Mutating a minibinder against LRR_6 from Gemmata massiliana

The target is LRR_6 from Gemmata massiliana, possibly a single domain of the protein, with the sequence MKLDVLDLSDNEIGKRGADALAASPGLESVRVLLLSGNPLRPSGVEAIVASAHLKSLQRITLPGKDIPPERQKEIRARFGSGVVVEF

The starting binder has the sequence QEITSIDVRIESEDSDTGEAEVEVEIVDSNGKTRTATADIDADGTVAMFRVEYEGDDDDDDDNDILLEILLKNLLPLLEKVLLLYKKKKQ

Predicted complex (target, then binder):
């Protein structure tokens, strides 16, 4: 069994939850990860971006509050053109 | 602190779409109960898993603790949901 879409929008997820997501090998099959409406803070967003486990991702939404436009561009580049990144 | 039980219950199901709404109840070693709900597709390959804290005890515990527990147990939880759902279909 493989999880494909994980919608965690509007779940009051902070940095601890972001760290758990980033460290979870159970998410390697996930193609759509929705995290809008969560108070991840920049540090939480960076943890998600640095994750080694989001290998199948095709779409991700991230809270863009307090993420400068230049960093948003870098994050899009890091995920690559095969992933739709929305802030 | 440590998780002592995880209970999964199907709250509703739509046989036309194959979606099940489930409730996950988690109890830790201090006896504190945390509850989340999720919508899971019956085939298990596509799941819109939405985690929200839901309980009678409205303290300062946050969804982060619940999410961490769910993610550590993600595959076993999904297997339990699908098994329960298939039993009801049969």

All structures and effects described here are computed predictions, unverified by measurement.

Against the starting design, our first template, p.Ala47Leu/Met48Leu is predicted to make a better binder. Both positions lie in the binder's fourth strand. Ala47 only grazes the target, whereas Leu47 rests against target Leu6 and forms backbone hydrogen bonds with Val5 and Asp7. The side chain at 48 moves from target Val5 to Asp7. Closer pairing of the two strands probably explains the gain, and this mutant becomes the template.

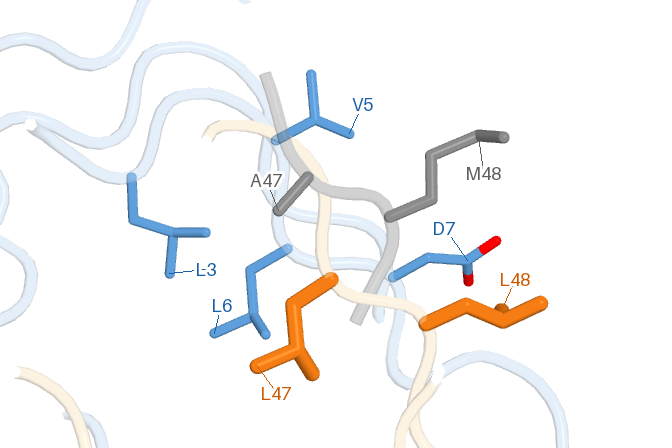
The p.Ala47Leu/Met48Leu site near target Leu3, Val5, Leu6 and Asp7, with old side chains gray, new ones orange and target residues blue. The close-ups each come from a single predicted structure, whose polar contacts are dashed; the text goes by what most predictions agree on, which may be fewer bonds.

In terms of predicted binding, p.Val46Ala is a large step backward from the template. Val46, in the same binder strand, lies against target Val5, and with alanine the complex can no longer be modelled reliably. Valine's branched side chain favors strand structure and offers more nonpolar surface, and either property may matter here.

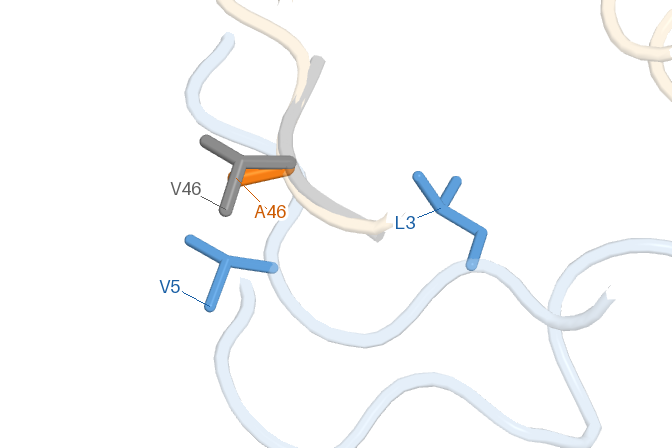
The p.Val46Ala site with target Leu3 and Val5.

The thing to know about p.Arg34Thr/Tyr53Phe is that it greatly strengthens the predicted interaction. Binder position 34, in the third strand, makes no lasting contact before or after. In the loop after the fourth strand, Tyr53 only brushes target Glu12, but Phe53 lies against target Asn11 and hydrogen-bonds to it through the backbone. The strand pairing also rearranges, with binder Leu47 now bonding to target Asp4. Neither mutation can be credited alone, and both enter the template.

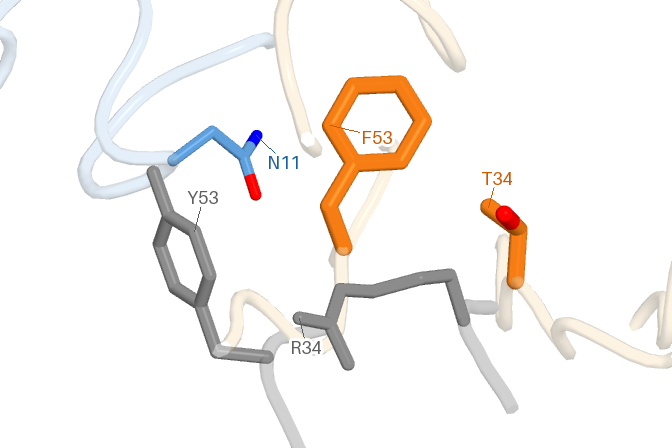
The p.Arg34Thr/Tyr53Phe mutant near target Asn11, with the old binder laid onto the new pose.

Once p.Leu67Met/Leu71Thr is made, the binder is expected to grip the target far more loosely than the template does. These leucines project from the binder's helix onto a largely nonpolar patch. Met67 keeps target Leu8 and Ile13 but loses Gly17 and Leu21. Thr71 keeps target Leu21 and gains a backbone hydrogen bond with Ser24, but gives up Ala20 and Leu27. The new bond apparently cannot repay the lost hydrophobic cover.

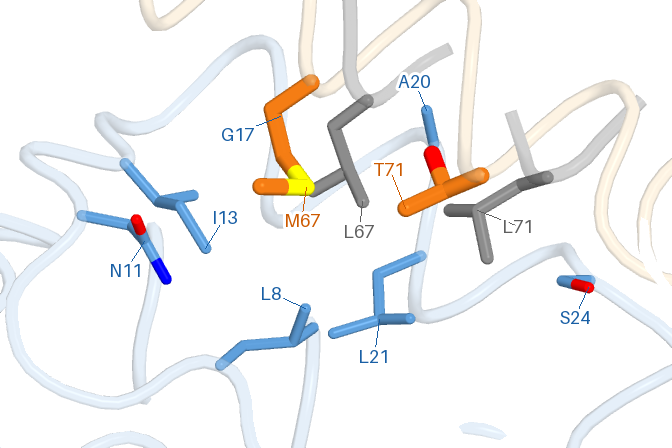
The p.Leu67Met/Leu71Thr sites with target Leu8, Ile13, Gly17, Ala20, Leu21 and Ser24.

If the binder is given p.Phe49Met/Glu68Gln, it is predicted to bind worse. Met49 preserves the strand's backbone bonds to target Val5 and Asp7, but loses the ring's contacts with Leu3 and Leu6. On the binder's helix, neutral Gln68 cannot form the salt bridge that Glu68 makes with target Arg16. Either loss could account for the decline.

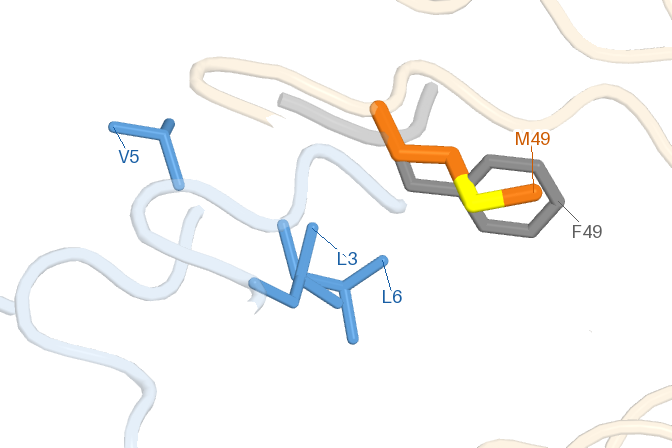
The p.Phe49Met site with target Leu3, Val5 and Leu6.

The mutant p.Leu48Lys/Asn63Phe is predicted to destabilize binding. Lys48 still touches target Val5 and adds a salt bridge with Asp7, which looks favorable. However, binder Asn63, early in the helix, hydrogen-bonds to the backbone of target Asn11, and Phe63 can only lean against Glu12. The missing bond is the more obvious suspect, although the pair does not isolate it.

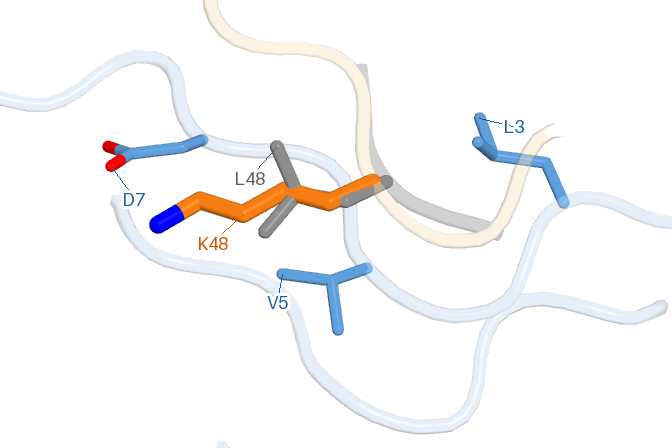
The p.Leu48Lys site with target Leu3, Val5 and Asp7.

Against the template, p.Arg50Ile/Leu74Asn is predicted to leave a far poorer binder, with no dependable placement on the target. Binder Arg50 reaches from the strand to form a salt bridge with target Asp7, which isoleucine cannot do. Binder Leu74 sits loosely near target Leu3, Gly26 and Leu27, a mostly nonpolar setting that may suit asparagine poorly.

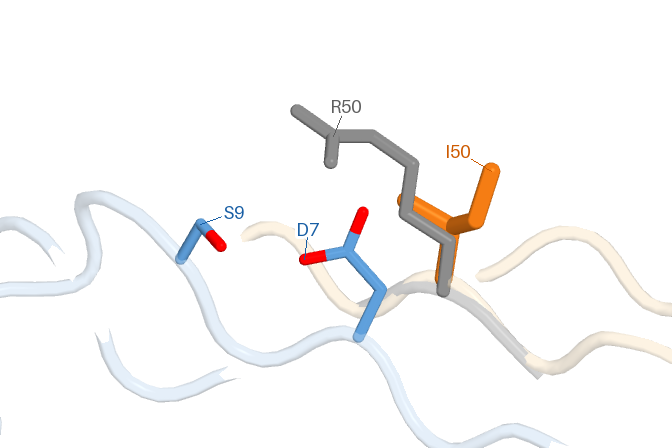
The p.Arg50Ile site with target Asp7 and Ser9.

For predicted binding, p.Asn63Ile/Leu67Met is a large step backward. Binder Ile63 loses the hydrogen bond to target Asn11 and scarcely reaches Glu12. Of the target residues that Leu67 covers (Leu8, Ile13, Gly17 and Leu21), Met67 retains only Ile13. Methionine again covers less of this patch, which suggests that shape matters as well as hydrophobicity.

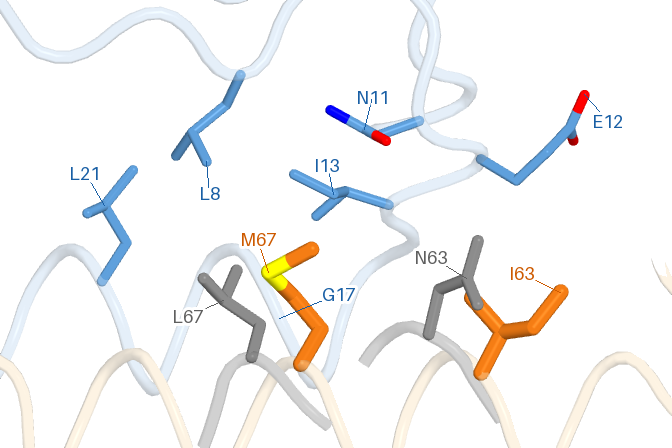
The p.Asn63Ile/Leu67Met sites with target Leu8, Asn11, Glu12, Ile13, Gly17 and Leu21.

The pair p.Leu47Trp/Asp64Trp greatly weakens the modelled interaction. Binder Asp64 nestles against target Ile13 and hydrogen-bonds to the backbone of Gly14, Arg16 and Gly17, at the start of a target helix. A carboxylate suits such a site because the first turn of a helix has unpaired NH groups. Trp64 merely touches Arg16, and the salt bridge from binder Glu68 disappears too. In the strand, Trp47 loses the backbone bond to target Asp4.

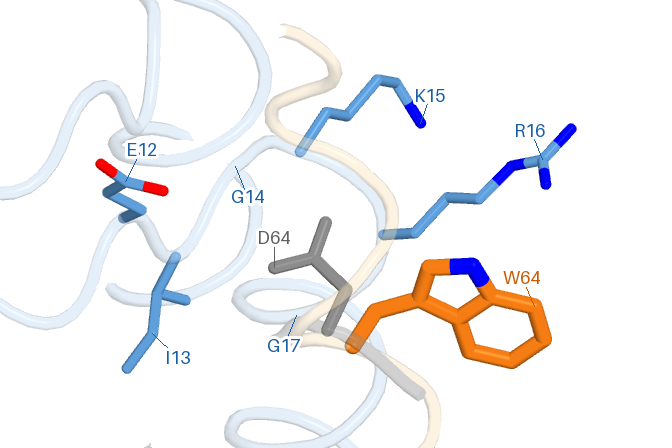
The p.Asp64Trp site with target Ile13, Gly14, Arg16 and Gly17.

Once p.Thr45Asn is made, the binder is expected to grip more tightly than the template does. Thr45, near the start of the fourth strand, hardly reaches target Lys2, whereas Asn45 hydrogen-bonds to its backbone. Binder Val46 now pairs with target Lys2 and Asp4, taking over the latter from Leu47, and touches Leu3. The longer amide side chain seems to secure this end of the strand, and the mutant becomes the template.

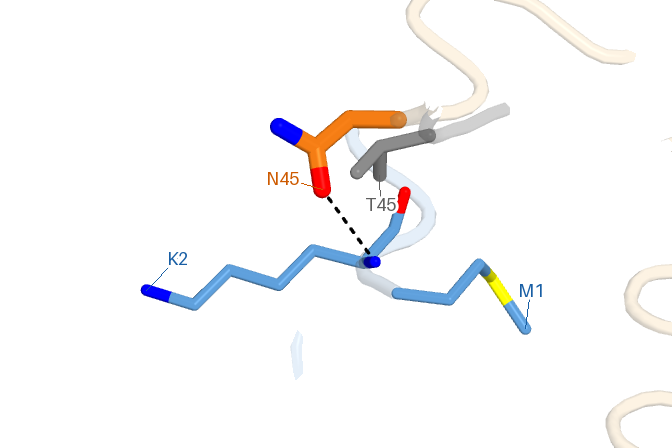
The p.Thr45Asn site with target Met1 and Lys2.

Given p.Val46Ala/Glu68Lys, the binder is predicted to bind worse. Ala46 loses valine's backbone bonds to target Lys2 and Asp4 and its firm contact with Leu3, and the bond from binder Asn45 goes with them. Lys68 puts a positive charge where a negative one paired with target Arg16, and it settles against Ala20 instead. Both changes plausibly contribute.

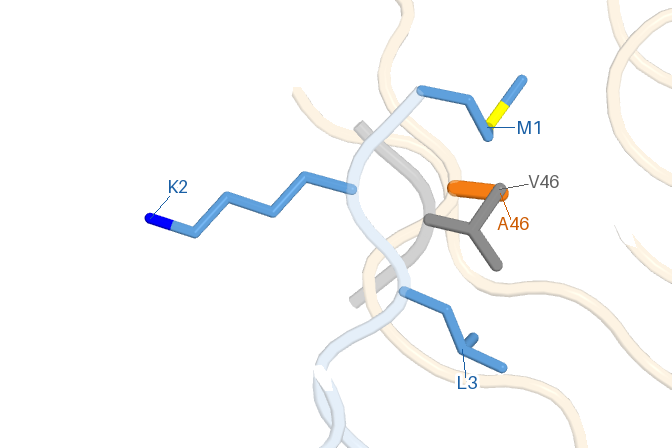
The p.Val46Ala site with target Met1, Lys2 and Leu3.

The mutant p.Val51Trp/Ile65Val is predicted to be strongly destabilizing for binding. In the strand, Trp51 keeps valine's contacts with target Asp7, Leu8 and Asn11. In the helix, the shorter Val65 largely withdraws from target Arg16. So small a change in contacts does not explain so large an effect, though the bulky tryptophan may strain the fit.

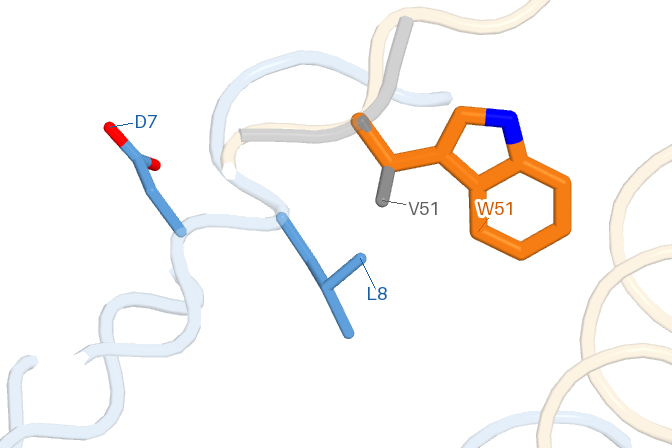
The p.Val51Trp site with target Asp7 and Leu8.

Compared with the template, p.Phe49Gly/Leu75Ile is predicted to make a far poorer binder. Gly49 loses both the contact with target Leu6 and the backbone bonds to Val5 and Asp7. The pairing slips, so that binder Leu48 bonds to Val5 in place of Leu47. Glycine's flexibility is a likely cause, since it tends to destabilize strands. On the helix, Ile75 also loses touch with target Gly26.

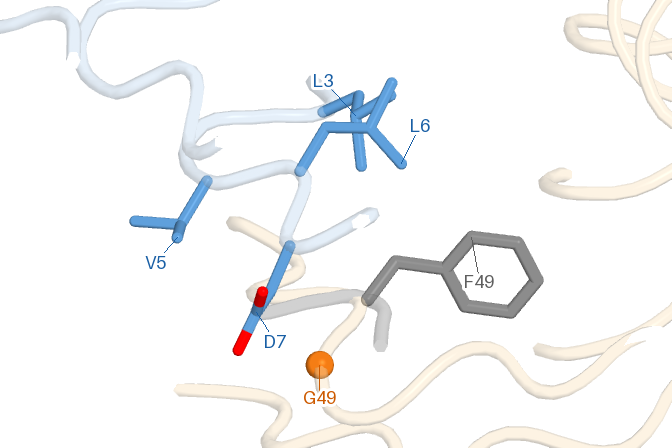
The p.Phe49Gly site with target Leu3, Val5, Leu6 and Asp7.

In terms of computed binding, p.Asn45His/Val51Gln is a major setback. His45 makes no lasting contact, and binder Val46 comes away from target Lys2, Leu3 and Asp4, undoing the arrangement that came with Asn45. Gln51 keeps valine's contacts, but sets a polar group beside target Leu8, which may carry its own cost.

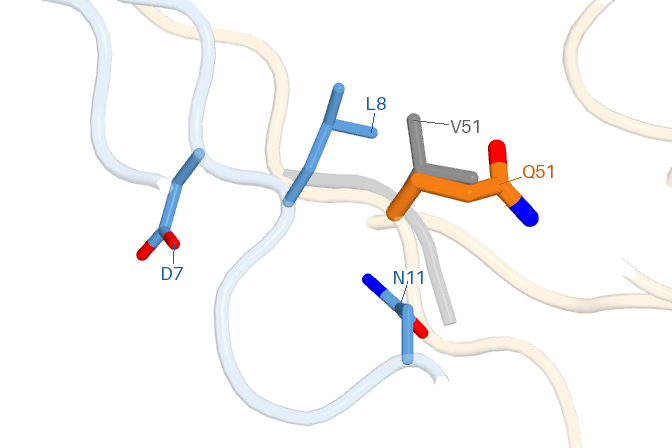
The p.Val51Gln site with target Asp7, Leu8 and Asn11.

The thing to know about p.Phe49Met/Phe53Val is that it sharply weakens the predicted interaction. Met49 still meets target Val5, Leu6 and Asp7, and Val53 still meets Asn11, so the local contacts do not explain the result. Elsewhere, binder Asn45 loses its bond to target Lys2 and binder Leu78 leaves Leu3. The rings may help hold the binder in position.

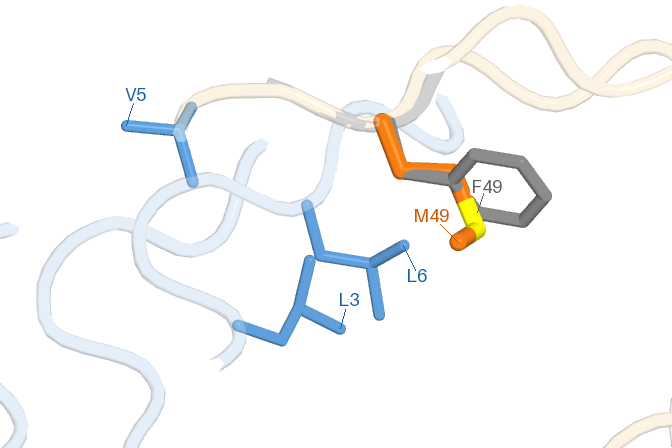
The p.Phe49Met site with target Leu3, Val5 and Leu6.

With p.Leu48Arg/Leu75Met, the binder is expected to grip about as tightly as the template does. Arg48 keeps the contact with target Val5 and adds a salt bridge to Asp7, while Met75 trades target Gly26 for Met1. As with lysine at 48, the extra charge pair brings no net gain, perhaps because binder Arg50 already engages Asp7. The template is kept.

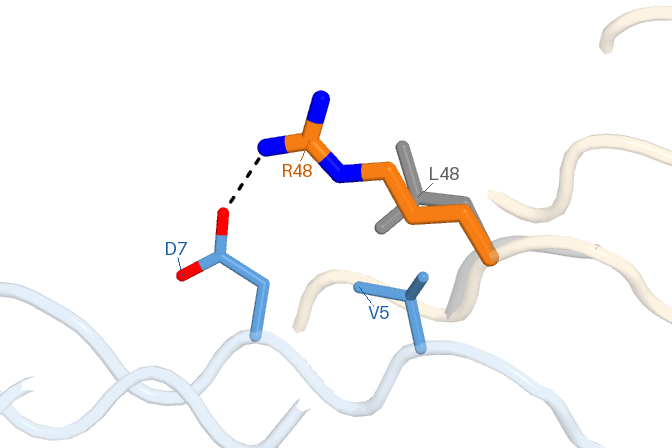
The p.Leu48Arg site with target Val5 and Asp7.

If the binder is given p.Leu75Asp, it is expected to bind much as before. Asp75 leaves target Gly26 and only skims Met1, and the strand contacts shift, with binder Asn45 and Val46 releasing target Lys2. That a charge can replace leucine at no clear cost suggests that position 75 is peripheral. The template again stays.

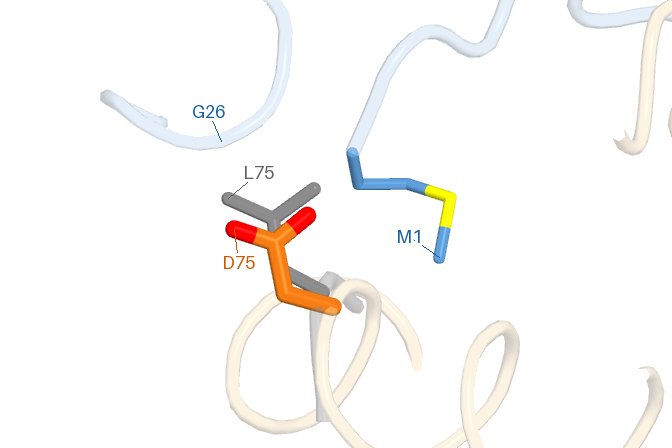
The p.Leu75Asp site with target Met1 and Gly26.

The mutant p.Leu67Ile/Glu68Asp is computed to destabilize binding, although both mutations are conservative. Ile67, branched closer to the backbone, keeps target Ile13 and Gly17 but misses Leu8 and Leu21. Asp68 keeps its charge but lies against target Ala20, apparently too short to bridge to Arg16. Reach seems to matter at these helix positions.

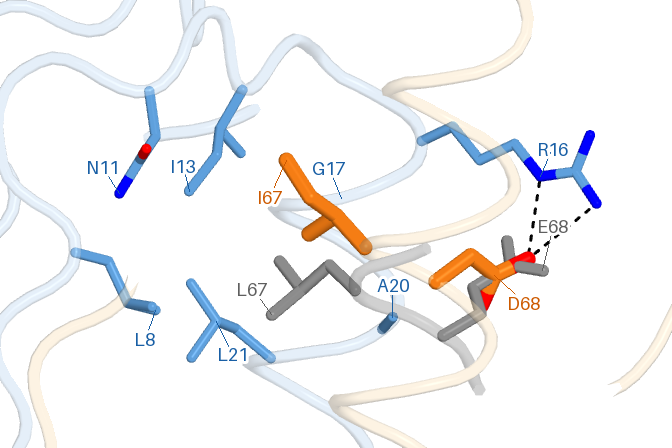
The p.Leu67Ile/Glu68Asp sites with target Leu8, Ile13, Arg16, Gly17, Ala20 and Leu21.

Against the template, p.Asp39Ile/Leu78Phe is predicted to leave a better binder. Position 39, in the binder's third strand, has no stable contact in either form. Further along the helix, Phe78 meets target Met1 and Leu3, just as Leu78 does. The contacts therefore leave the gain unexplained, though the ring may cover these nonpolar residues more fully, or isoleucine may steady its strand. Both mutations are carried forward.

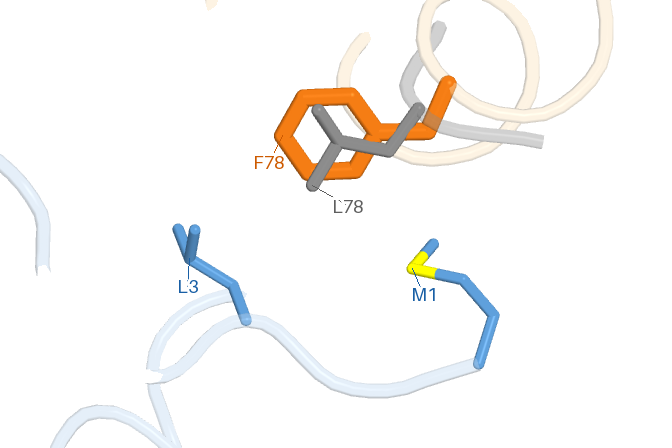
The p.Leu78Phe site with target Met1 and Leu3.

The best design is thus p.Arg34Thr/Asp39Ile/Thr45Asn/Ala47Leu/Met48Leu/Tyr53Phe/Leu78Phe. It is predicted to bind far better than the starting design, and its interface is modelled with confidence. Its sequence is QEITSIDVRIESEDSDTGEAEVEVEIVDSNGKTTTATAIIDADGNVLLFRVEFEGDDDDDDDNDILLEILLKNLLPLFEKVLLLYKKKKQ

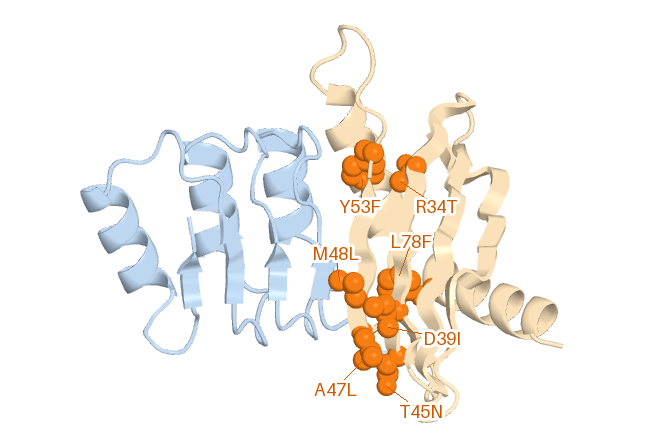
The whole final complex, with the target pale blue, the binder pale orange and side chains that differ from the start shown as orange spheres.

The predictions favor a binder that pairs a strand with the target's backbone from Lys2 to Asp7 and lays a helix over the neighboring nonpolar patch. Along the binder's strand, they favor asparagine at 45 to bond with target Lys2, valine at 46 and 51, leucine at 47, phenylalanine at 49 against target Leu6, and arginine at 50 opposite Asp7. Phenylalanine at 53 adjoins target Asn11.

On the binder's helix, the favored polar residues are Asn63 for the backbone of target Asn11, Asp64 for the start of the target helix, and Glu68 for Arg16. Leucines at 67 and 71 cover target Leu8, Ile13, Ala20, Leu21 and Leu27, and phenylalanine at 78 covers Met1 and Leu3. Positions 48 and 75 appear more tolerant.

The predictions disfavor alanine at 46, glycine at 49, tryptophan at 51 or 64, and changes to the shape of Leu67 or to the charge or reach of Glu68. Most of these preferences are inferred from paired mutations, and only those at 45, 46 and 75 rest on mutations made alone.